A tryptophan, the only one in the site, stands among charged side chains and leucines on a helical surface of the olive protein Membrin-11-like (Olea europaea subsp. europaea). The binder is a nanobody. Every structure and outcome here is a prediction model's reading of the interface, with nothing measured at the bench.

Target: MATGGGGNLSELYSNSKRLLLKTRDALERLERLEYKSSSVSSSLSTSNGVVSGTSDDPSIVIRRDIIQIQSLCSDMDRLWRSIAAKSQRDLWKIKVKQVAEEVDSLKASLDKYVSRHQ

Starting nanobody: QVQLQESGGGLVQAGGSLRLSCAASGTTVSDYVMGWYRQAPGKQREWVAGINLNGLKLYADFVKGRFTISRDNAKNTVFLQMNSLKPEDTAVYYCNRGGSFFERDSEPWGKGTQVTVSS

Computed backbone of the complex, before any changes:
Amino acid sequence: MATGGGGNLSELYSNSKRLLLKTRDALERLERLEYKSSSVSSSLSTSNGVVSGTSDDPSIVIRRDIIQIQSLCSDMDRLWRSIAAKSQRDLWKIKVKQVAEEVDSLKASLDKYVSRHQ
Amino acid sequence: QVQLQESGGGLVQAGGSLRLSCAASGTTVSDYVMGWYRQAPGKQREWVAGINLNGLKLYADFVKGRFTISRDNAKNTVFLQMNSLKPEDTAVYYCNRGGSFFERDSEPWGKGTQVTVSS
């Protein structure tokens, strides 16, 4: 990813939305697997011993993406505050706040998932 | 083997519309986050729109409500309806299958479809 200068609030916002889509989907899939395992575990209790040996834990991957979105939010937060035109500053304040709220919700959901599986 | 074939591009005047299609084989579009990307000469490829398994749709900021992504699972095809086209939308448009959350992003790109918007 080559963000060549940072003054591009629109580009950062677009990247954050792309990552939100990916991250939301990954968390929903992870929770869906938990639900299936919980509701059908008596009939699908068998698991082979071949699940070990990978470092790509889904919760770790999701957390990394959340951290990246939070970093994008921090960058965007600095940029909208420096916009001179009030109408554009107010517009971007709302957009960035919405992204921050969405990523906070995803983080909370992941934290609950991880707590249930400690 | 996964193949993605984009079509529907062409030459259109500013303010016009085009509907792009992405026909997939060797994969099921409903099993992945599907996305549209574009690349103008001399610029980096940039994300345009995405749709996830549950039908949630998100768009890049520059879209500003002008484009709509959709999916037809029976045809194994993803679409991008582009309205109110501007010369700035001139680019080669690609669709791409995102990796699952257990896989890294390394999916193949198709040949793309050229969209040219004249002023």

Numbering runs sequentially along each chain and follows no antibody scheme. Mutated residues belong to the binder, and the residues they touch belong to the target. Each variant is built on and compared with the template, the best design so far.

## Positions 33 and 50

Val33 in CDR1 rests against Leu21 and Asp25, while Gly50 in CDR2 grazes Leu21. Do Val33 to Ala and Gly50 to Arg together leave predicted affinity intact?

No, it drops, and no reliable pose emerges. Alanine may give up useful packing, or arginine may crowd Leu21, but the pair cannot be separated.

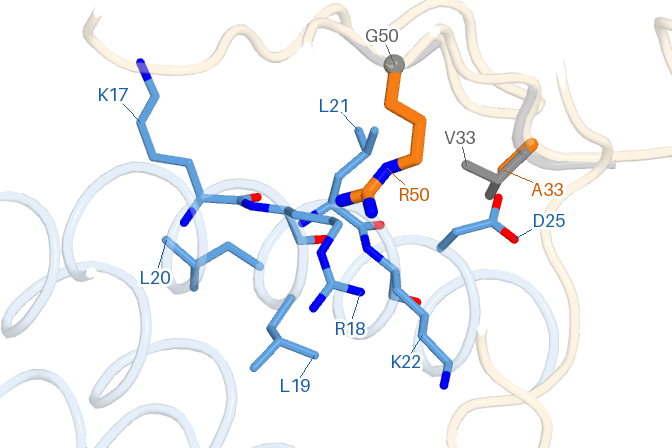
Val33 to Ala and Gly50 to Arg, overlaid on the earlier pose near Leu21 and Asp25, with old side chains gray, new ones orange and target residues blue. These views use one predicted model apiece and draw its polar contacts as dashes; a bond that most other predictions lack is treated as absent in the text.

## Position 53

Leu53 in CDR2 lies against Arg29. Were the binder to carry Leu53 to Asp, how would it fare?

Likely worse than the template, with its placement uncertain. Aspartate could pair with arginine, but it offers less nonpolar surface, and the target's nearby Asp25 and Glu28 may repel it.

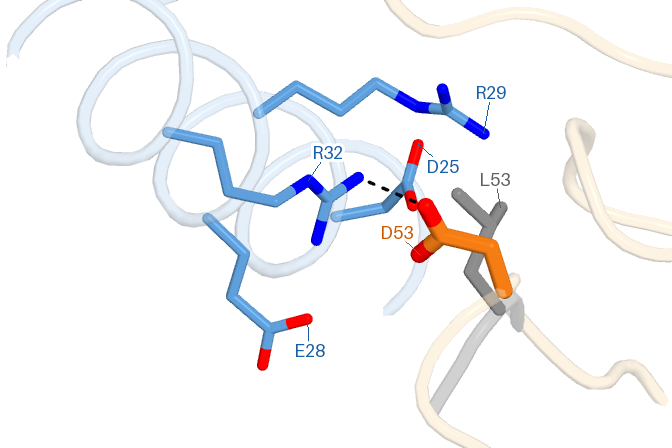
Leu53 to Asp beside Asp25, Glu28, Arg29 and Arg32.

## Position 100

Ser100 in CDR3 only brushes Arg29. Is Ser100 to Gly an upgrade for predicted binding?

Yes, and this variant becomes the template. Gly100 makes no consistent contact, so the interface offers no direct explanation. Glycine may let the loop bend more comfortably.

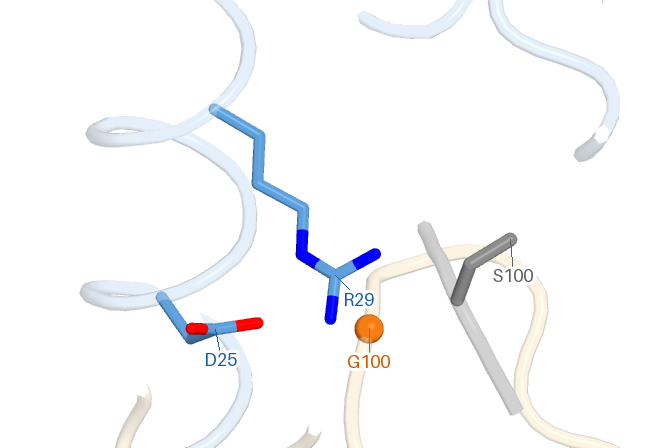
Ser100 to Gly near Asp25 and Arg29.

## Position 54

Asn54 in CDR2 hydrogen-bonds to Glu28. Does Asn54 to Phe preserve affinity in the model?

No, predicted affinity falls sharply, and the pose is unresolved. Phenylalanine cannot supply that bond, and its ring probably suits the charged surroundings poorly.

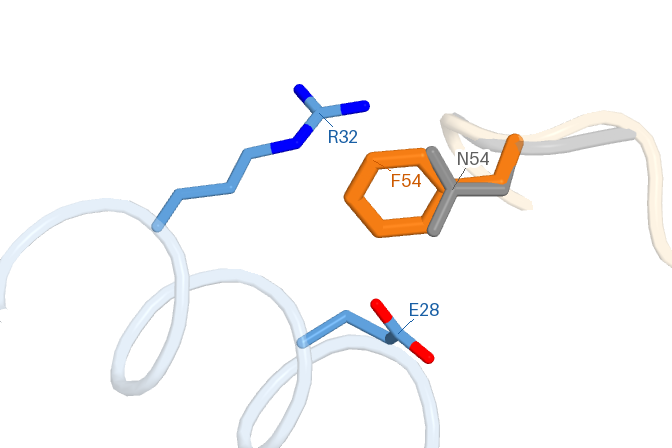
Asn54 to Phe, overlaid on the earlier pose by Glu28 and Arg32.

## Position 102

Phe102 in CDR3 leans on Pro58 and Val61. How would a binder with Phe102 to Ile fare?

Likely far worse than the template, with no dependable pose. Isoleucine is also hydrophobic, so shape may matter: its branch next to the backbone could constrain the loop.

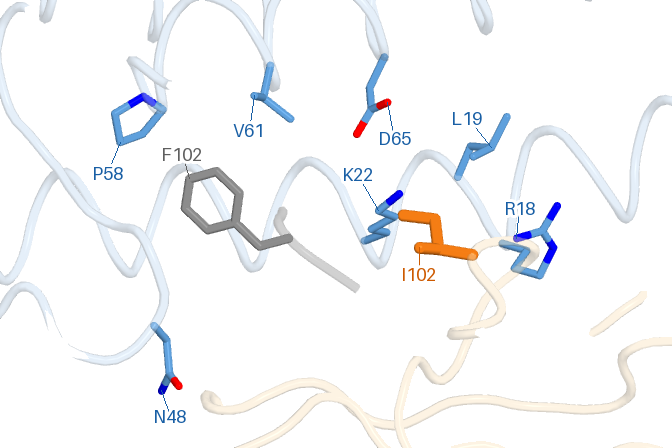
Phe102 to Ile, overlaid on the earlier pose near Pro58 and Val61.

## Position 52

Asn52 in CDR2 sits against Leu21 and Asp25. Is Asn52 to Ala an upgrade?

No, it is predicted to be a large downgrade, and the binder has no clear placement. A methyl group probably cannot replace an amide that fits between a nonpolar and an acidic neighbor.

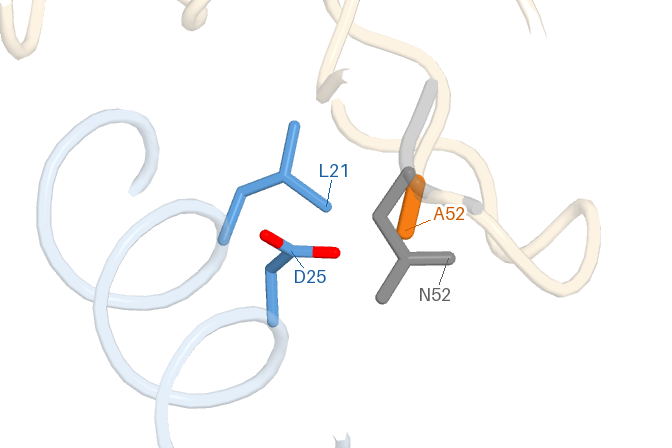
Asn52 to Ala, overlaid on the earlier pose at Leu21 and Asp25.

## Position 100 again

Gly100 has no lasting contact with the target. Does Gly100 to Glu leave affinity intact?

No, predicted affinity drops, and the pose becomes doubtful. Glutamate may restrict the loop or bring negative charge too near the target's Asp25.

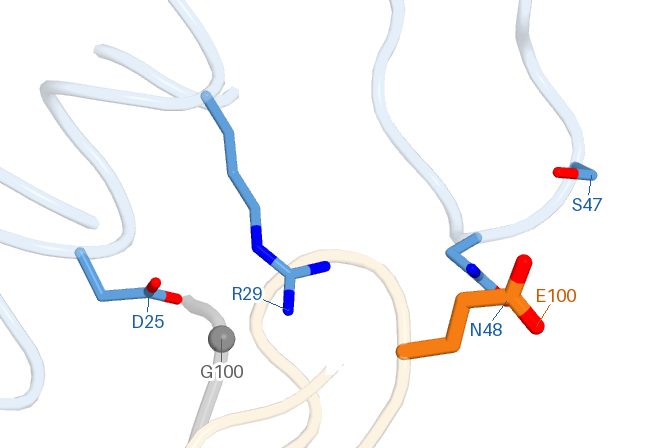
Gly100 to Glu, overlaid on the earlier pose near Asp25 and Arg29.

## Position 33

Val33 packs against Leu21 and Asp25. Were the binder to carry Val33 to Leu, how would it compare?

Likely far better, and this variant becomes the template. Leu33 keeps Leu21 and trades Asp25 for Lys22. Its longer reach plausibly finds a better nonpolar partner in the lysine's hydrocarbon stem.

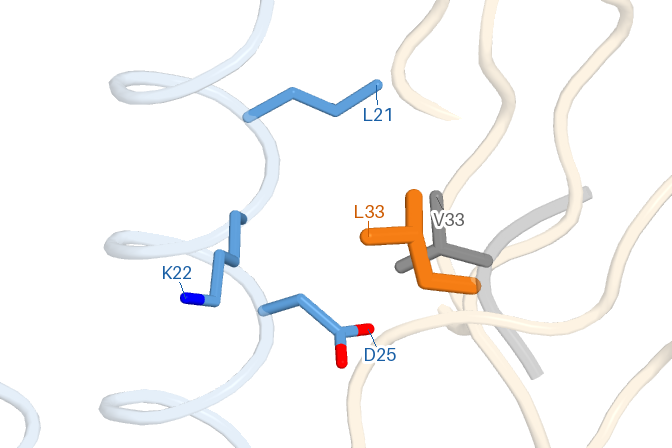
Val33 to Leu against Leu21, Lys22 and Asp25.

## Positions 99 and 102

In the template's CDR3, Gly99 skims Asp25, and Phe102 now only grazes Asp56. Are Gly99 to Asn and Phe102 to Leu together an upgrade?

Yes, a large one by prediction, and both are carried forward. Asn99 settles against Arg29, while Leu102 has no regular partner. The binder's Gly100 gains backbone hydrogen bonds to Lys22 and Asp25, and its Leu53 reaches Glu28, though Asn52 loses a hydrogen bond to Glu28. The loop appears to seat better, but neither mutation can claim the gain alone.

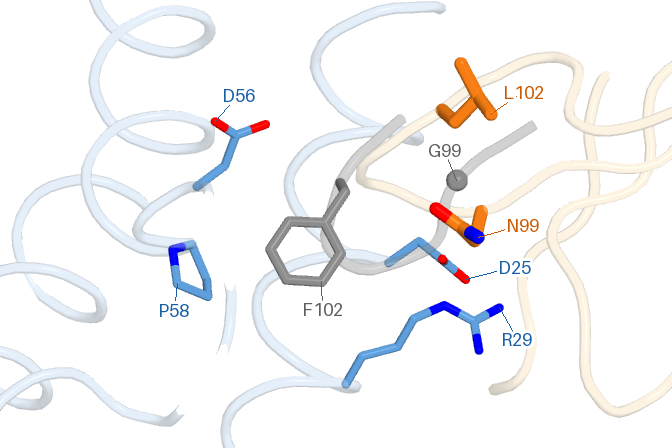
Gly99 to Asn and Phe102 to Leu, with Asp25, Arg29, Asp56 and Pro58.

## Positions 53 and 59

Leu53 now spans Asp25, Glu28, Arg29 and Arg32, with a backbone hydrogen bond to Asp25. Tyr59, also in CDR2, lightly touches Lys17. Does affinity survive Leu53 to Arg with Tyr59 to Phe?

No, predicted affinity drops steeply. Arg53 still meets Arg29, but its charge lies close to both Arg29 and Arg32, and other CDR2 contacts with Leu20, Arg24 and Glu28 disappear. Phe59 still grazes Lys17, so repulsion at position 53 is the likelier cause, though it is not isolated.

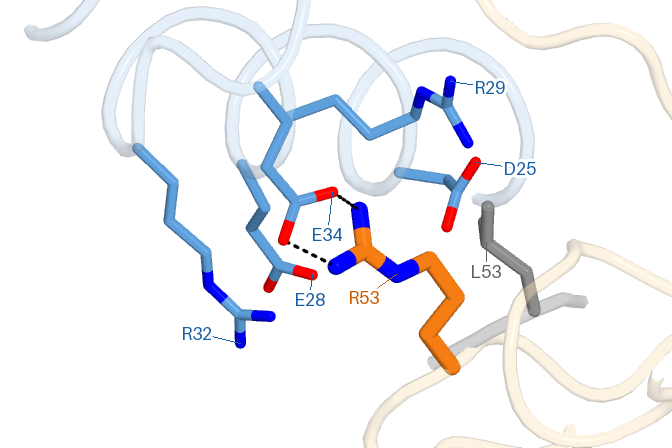
Leu53 to Arg among Asp25, Glu28, Arg29 and Arg32.

## Positions 32 and 103

Tyr32 in CDR1 brushes Asp25 and Arg29. Glu103 in CDR3 lies against Arg18 and Lys22, forming a salt bridge with Arg18. How would a binder with Tyr32 to Phe and Glu103 to Leu fare?

Likely far worse than the template, with no trustworthy pose. Leucine may be ill suited to two positive neighbors, although the loss of the tyrosine hydroxyl could also contribute.

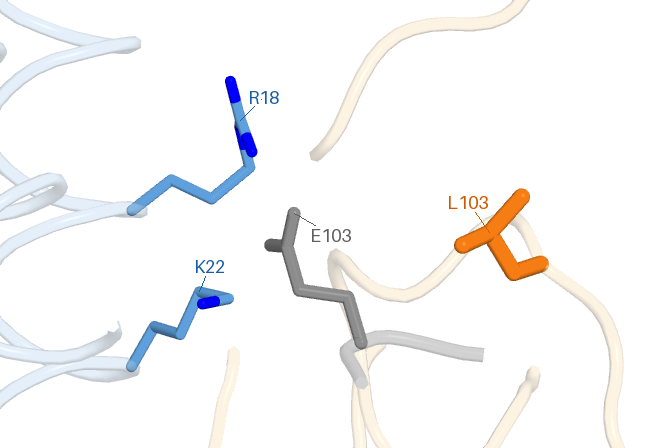
Glu103 to Leu, overlaid on the earlier pose by Arg18 and Lys22.

## Positions 33 and 100

Leu33 contacts Leu21 and Lys22, and the backbone of Gly100 bonds to Lys22 and Asp25. Is Leu33 to Phe with Gly100 to Leu an upgrade?

No, it is a large predicted downgrade, and the pose is uncertain. Both add bulk close to the helix, so either could hold the binder too far away.

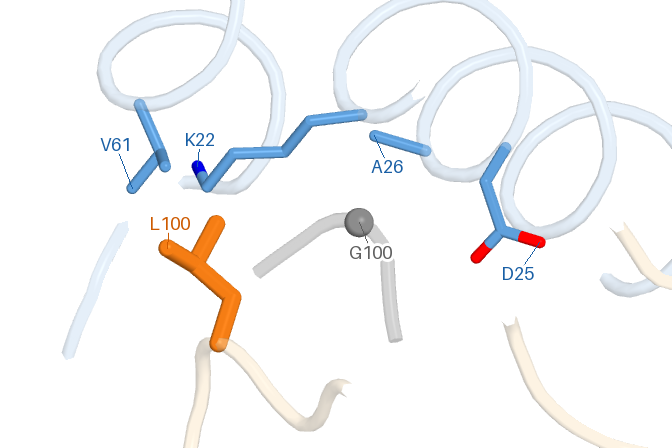
Gly100 to Leu, overlaid on the earlier pose near Lys22, Asp25 and Ala26.

## Position 52 again

Asn52 still rests on Leu21 and Asp25. Does Asn52 to Ser leave affinity intact?

No, predicted affinity falls heavily, with no convincing pose. Serine is polar but short. Taken with the alanine result, this suggests that the position needs asparagine's reach or its amide.

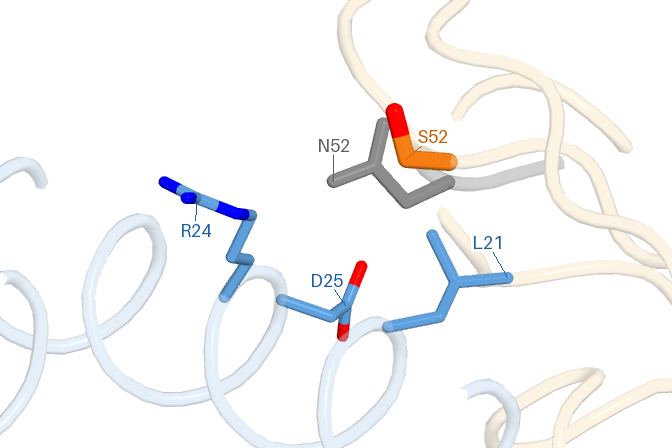
Asn52 to Ser, overlaid on the earlier pose by Leu21, Arg24 and Asp25.

## Position 32

Tyr32 makes only glancing contact with Asp25 and Arg29. Were the binder to carry Tyr32 to Glu, how would it fare?

Likely on par with the template, which stays. Glu32 just brushes Arg29, and the binder's Leu33 adds contact with Asp25. Its Glu103 loses Arg18 and Lys22, while its Arg104 moves against the like-charged Arg18. Position 32 seems peripheral, and the Glu103 salt bridge may be dispensable.

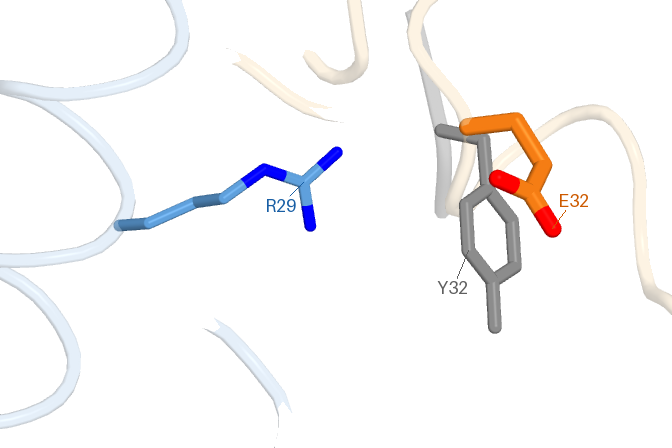
Tyr32 to Glu next to Arg29.

## Positions 52 and 99

Asn52 contacts Leu21 and Asp25, and Asn99 lies along Arg29. Is Asn52 to Arg with Asn99 to Thr an upgrade?

No, the model sees a large downgrade and cannot place the binder reliably. Arginine may be too long for this spot despite the acidic Asp25, but threonine's share of the loss is unknown.

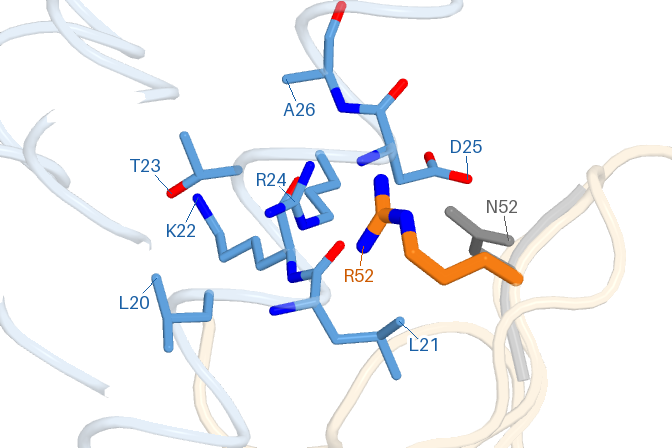
Asn52 to Arg, overlaid on the earlier pose near Leu21, Arg24 and Asp25.

## Positions 53 and 58

Leu53 covers Asp25, Glu28, Arg29 and Arg32, while Leu58 in CDR2 nestles against Lys17, Leu20 and Leu21. Do Leu53 to Trp and Leu58 to Lys preserve affinity?

No, predicted affinity drops sharply, and no firm pose remains. Tryptophan may be too bulky, and lysine puts charge on a largely nonpolar patch. Either could be responsible.

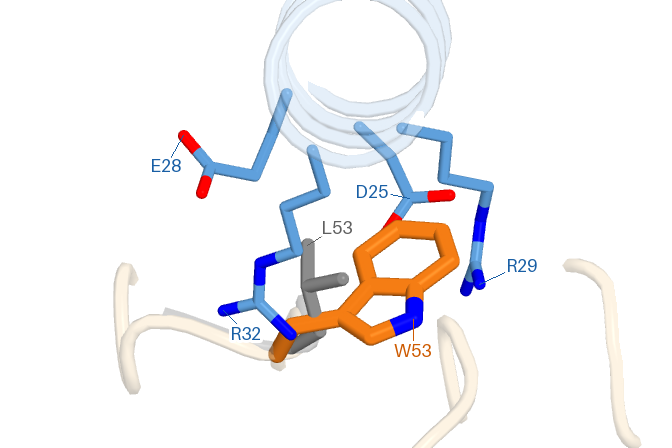
Leu53 to Trp, overlaid on the earlier pose at Asp25, Glu28, Arg29 and Arg32.

## Positions 101 and 103

Phe101 in CDR3 fits among Ala26, Arg29, Leu30, Pro58, Val61 and Ile62. Glu103 touches Lys22 and pairs with Arg18. How would a binder with Phe101 to Gln and Glu103 to Asp fare?

Likely worse than the template. Neither new residue holds a contact, and the binder also loses Asn99's packing on Arg29 and Gly100's bond to Lys22. Removing the ring from its hydrophobic pocket probably loosens CDR3, though the shorter acid may add to the loss.

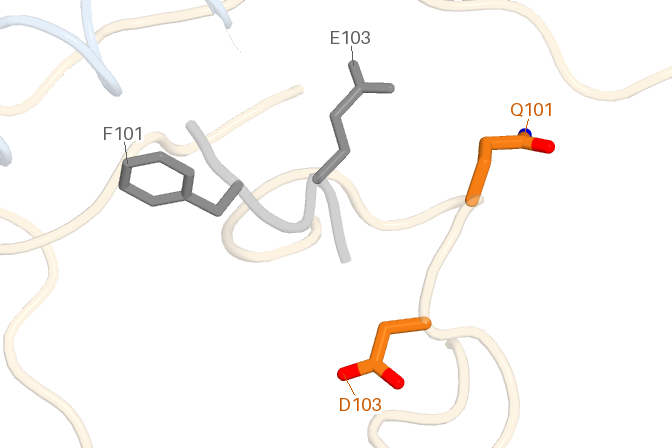
Phe101 to Gln and Glu103 to Asp, with the old binder overlaid on the new pose and no target residue close enough to draw.

## Position 58

Leu58 packs against Lys17, Leu20 and Leu21. Is Leu58 to Lys on its own an upgrade?

No, it is a large predicted downgrade, with the pose in doubt. Lysine likely disrupts the leucine packing and repels Lys17. This mutation alone could account for the loss seen when it accompanied Leu53 to Trp.

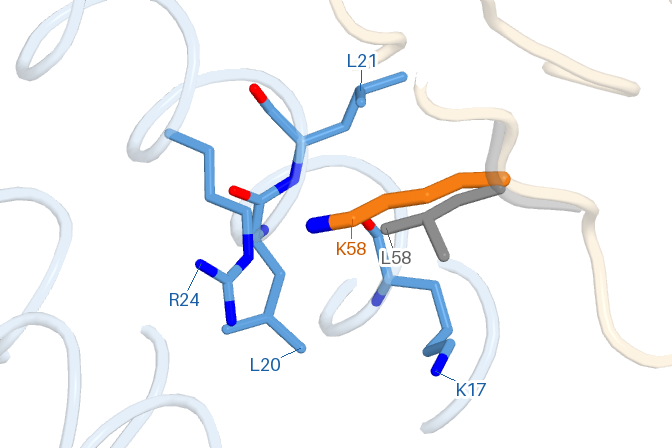
Leu58 to Lys, overlaid on the earlier pose by Lys17, Leu20, Leu21 and Arg24.

## What this target wants

The best design carries Val33 to Leu, Gly99 to Asn, Ser100 to Gly and Phe102 to Leu. It is predicted to bind far better than the starting nanobody, with a confidently modelled interface.

Final nanobody: QVQLQESGGGLVQAGGSLRLSCAASGTTVSDYLMGWYRQAPGKQREWVAGINLNGLKLYADFVKGRFTISRDNAKNTVFLQMNSLKPEDTAVYYCNRGNGFLERDSEPWGKGTQVTVSS

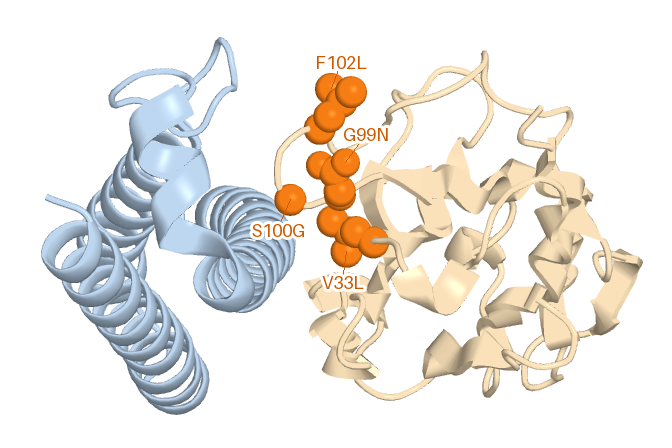
The whole final complex, with the target pale blue, the binder pale orange and the side chains that differ from the start as orange spheres.

The predictions favor medium-sized nonpolar side chains along the target helix: binder Leu33 and Leu58 around Leu21, and Leu53 across the stretch from Asp25 to Arg32. They favor asparagine at binder position 52, against Leu21 and Asp25, and at 54, where it bonds to Glu28 and Arg32.

In CDR3, they favor glycine at 100, whose backbone reaches Lys22 and Asp25, and Asn99 with Leu102 as a pair. Phe101 fills the hydrophobic pocket, though it is never mutated alone. The framework contacts are also untested: binder Trp47 lies against Ser14, Lys17 and Arg18, and binder Asp61 packs by Trp92 and forms a salt bridge with Lys95.

Binder position 32 appears tolerant. The predictions disfavor shrinking 52, charge at 53 or 58, an aromatic ring at 54, added bulk at 100 and isoleucine at 102. Although this surface is rich in charges, the modelled binding seems to depend more on close fit than on adding charged partners.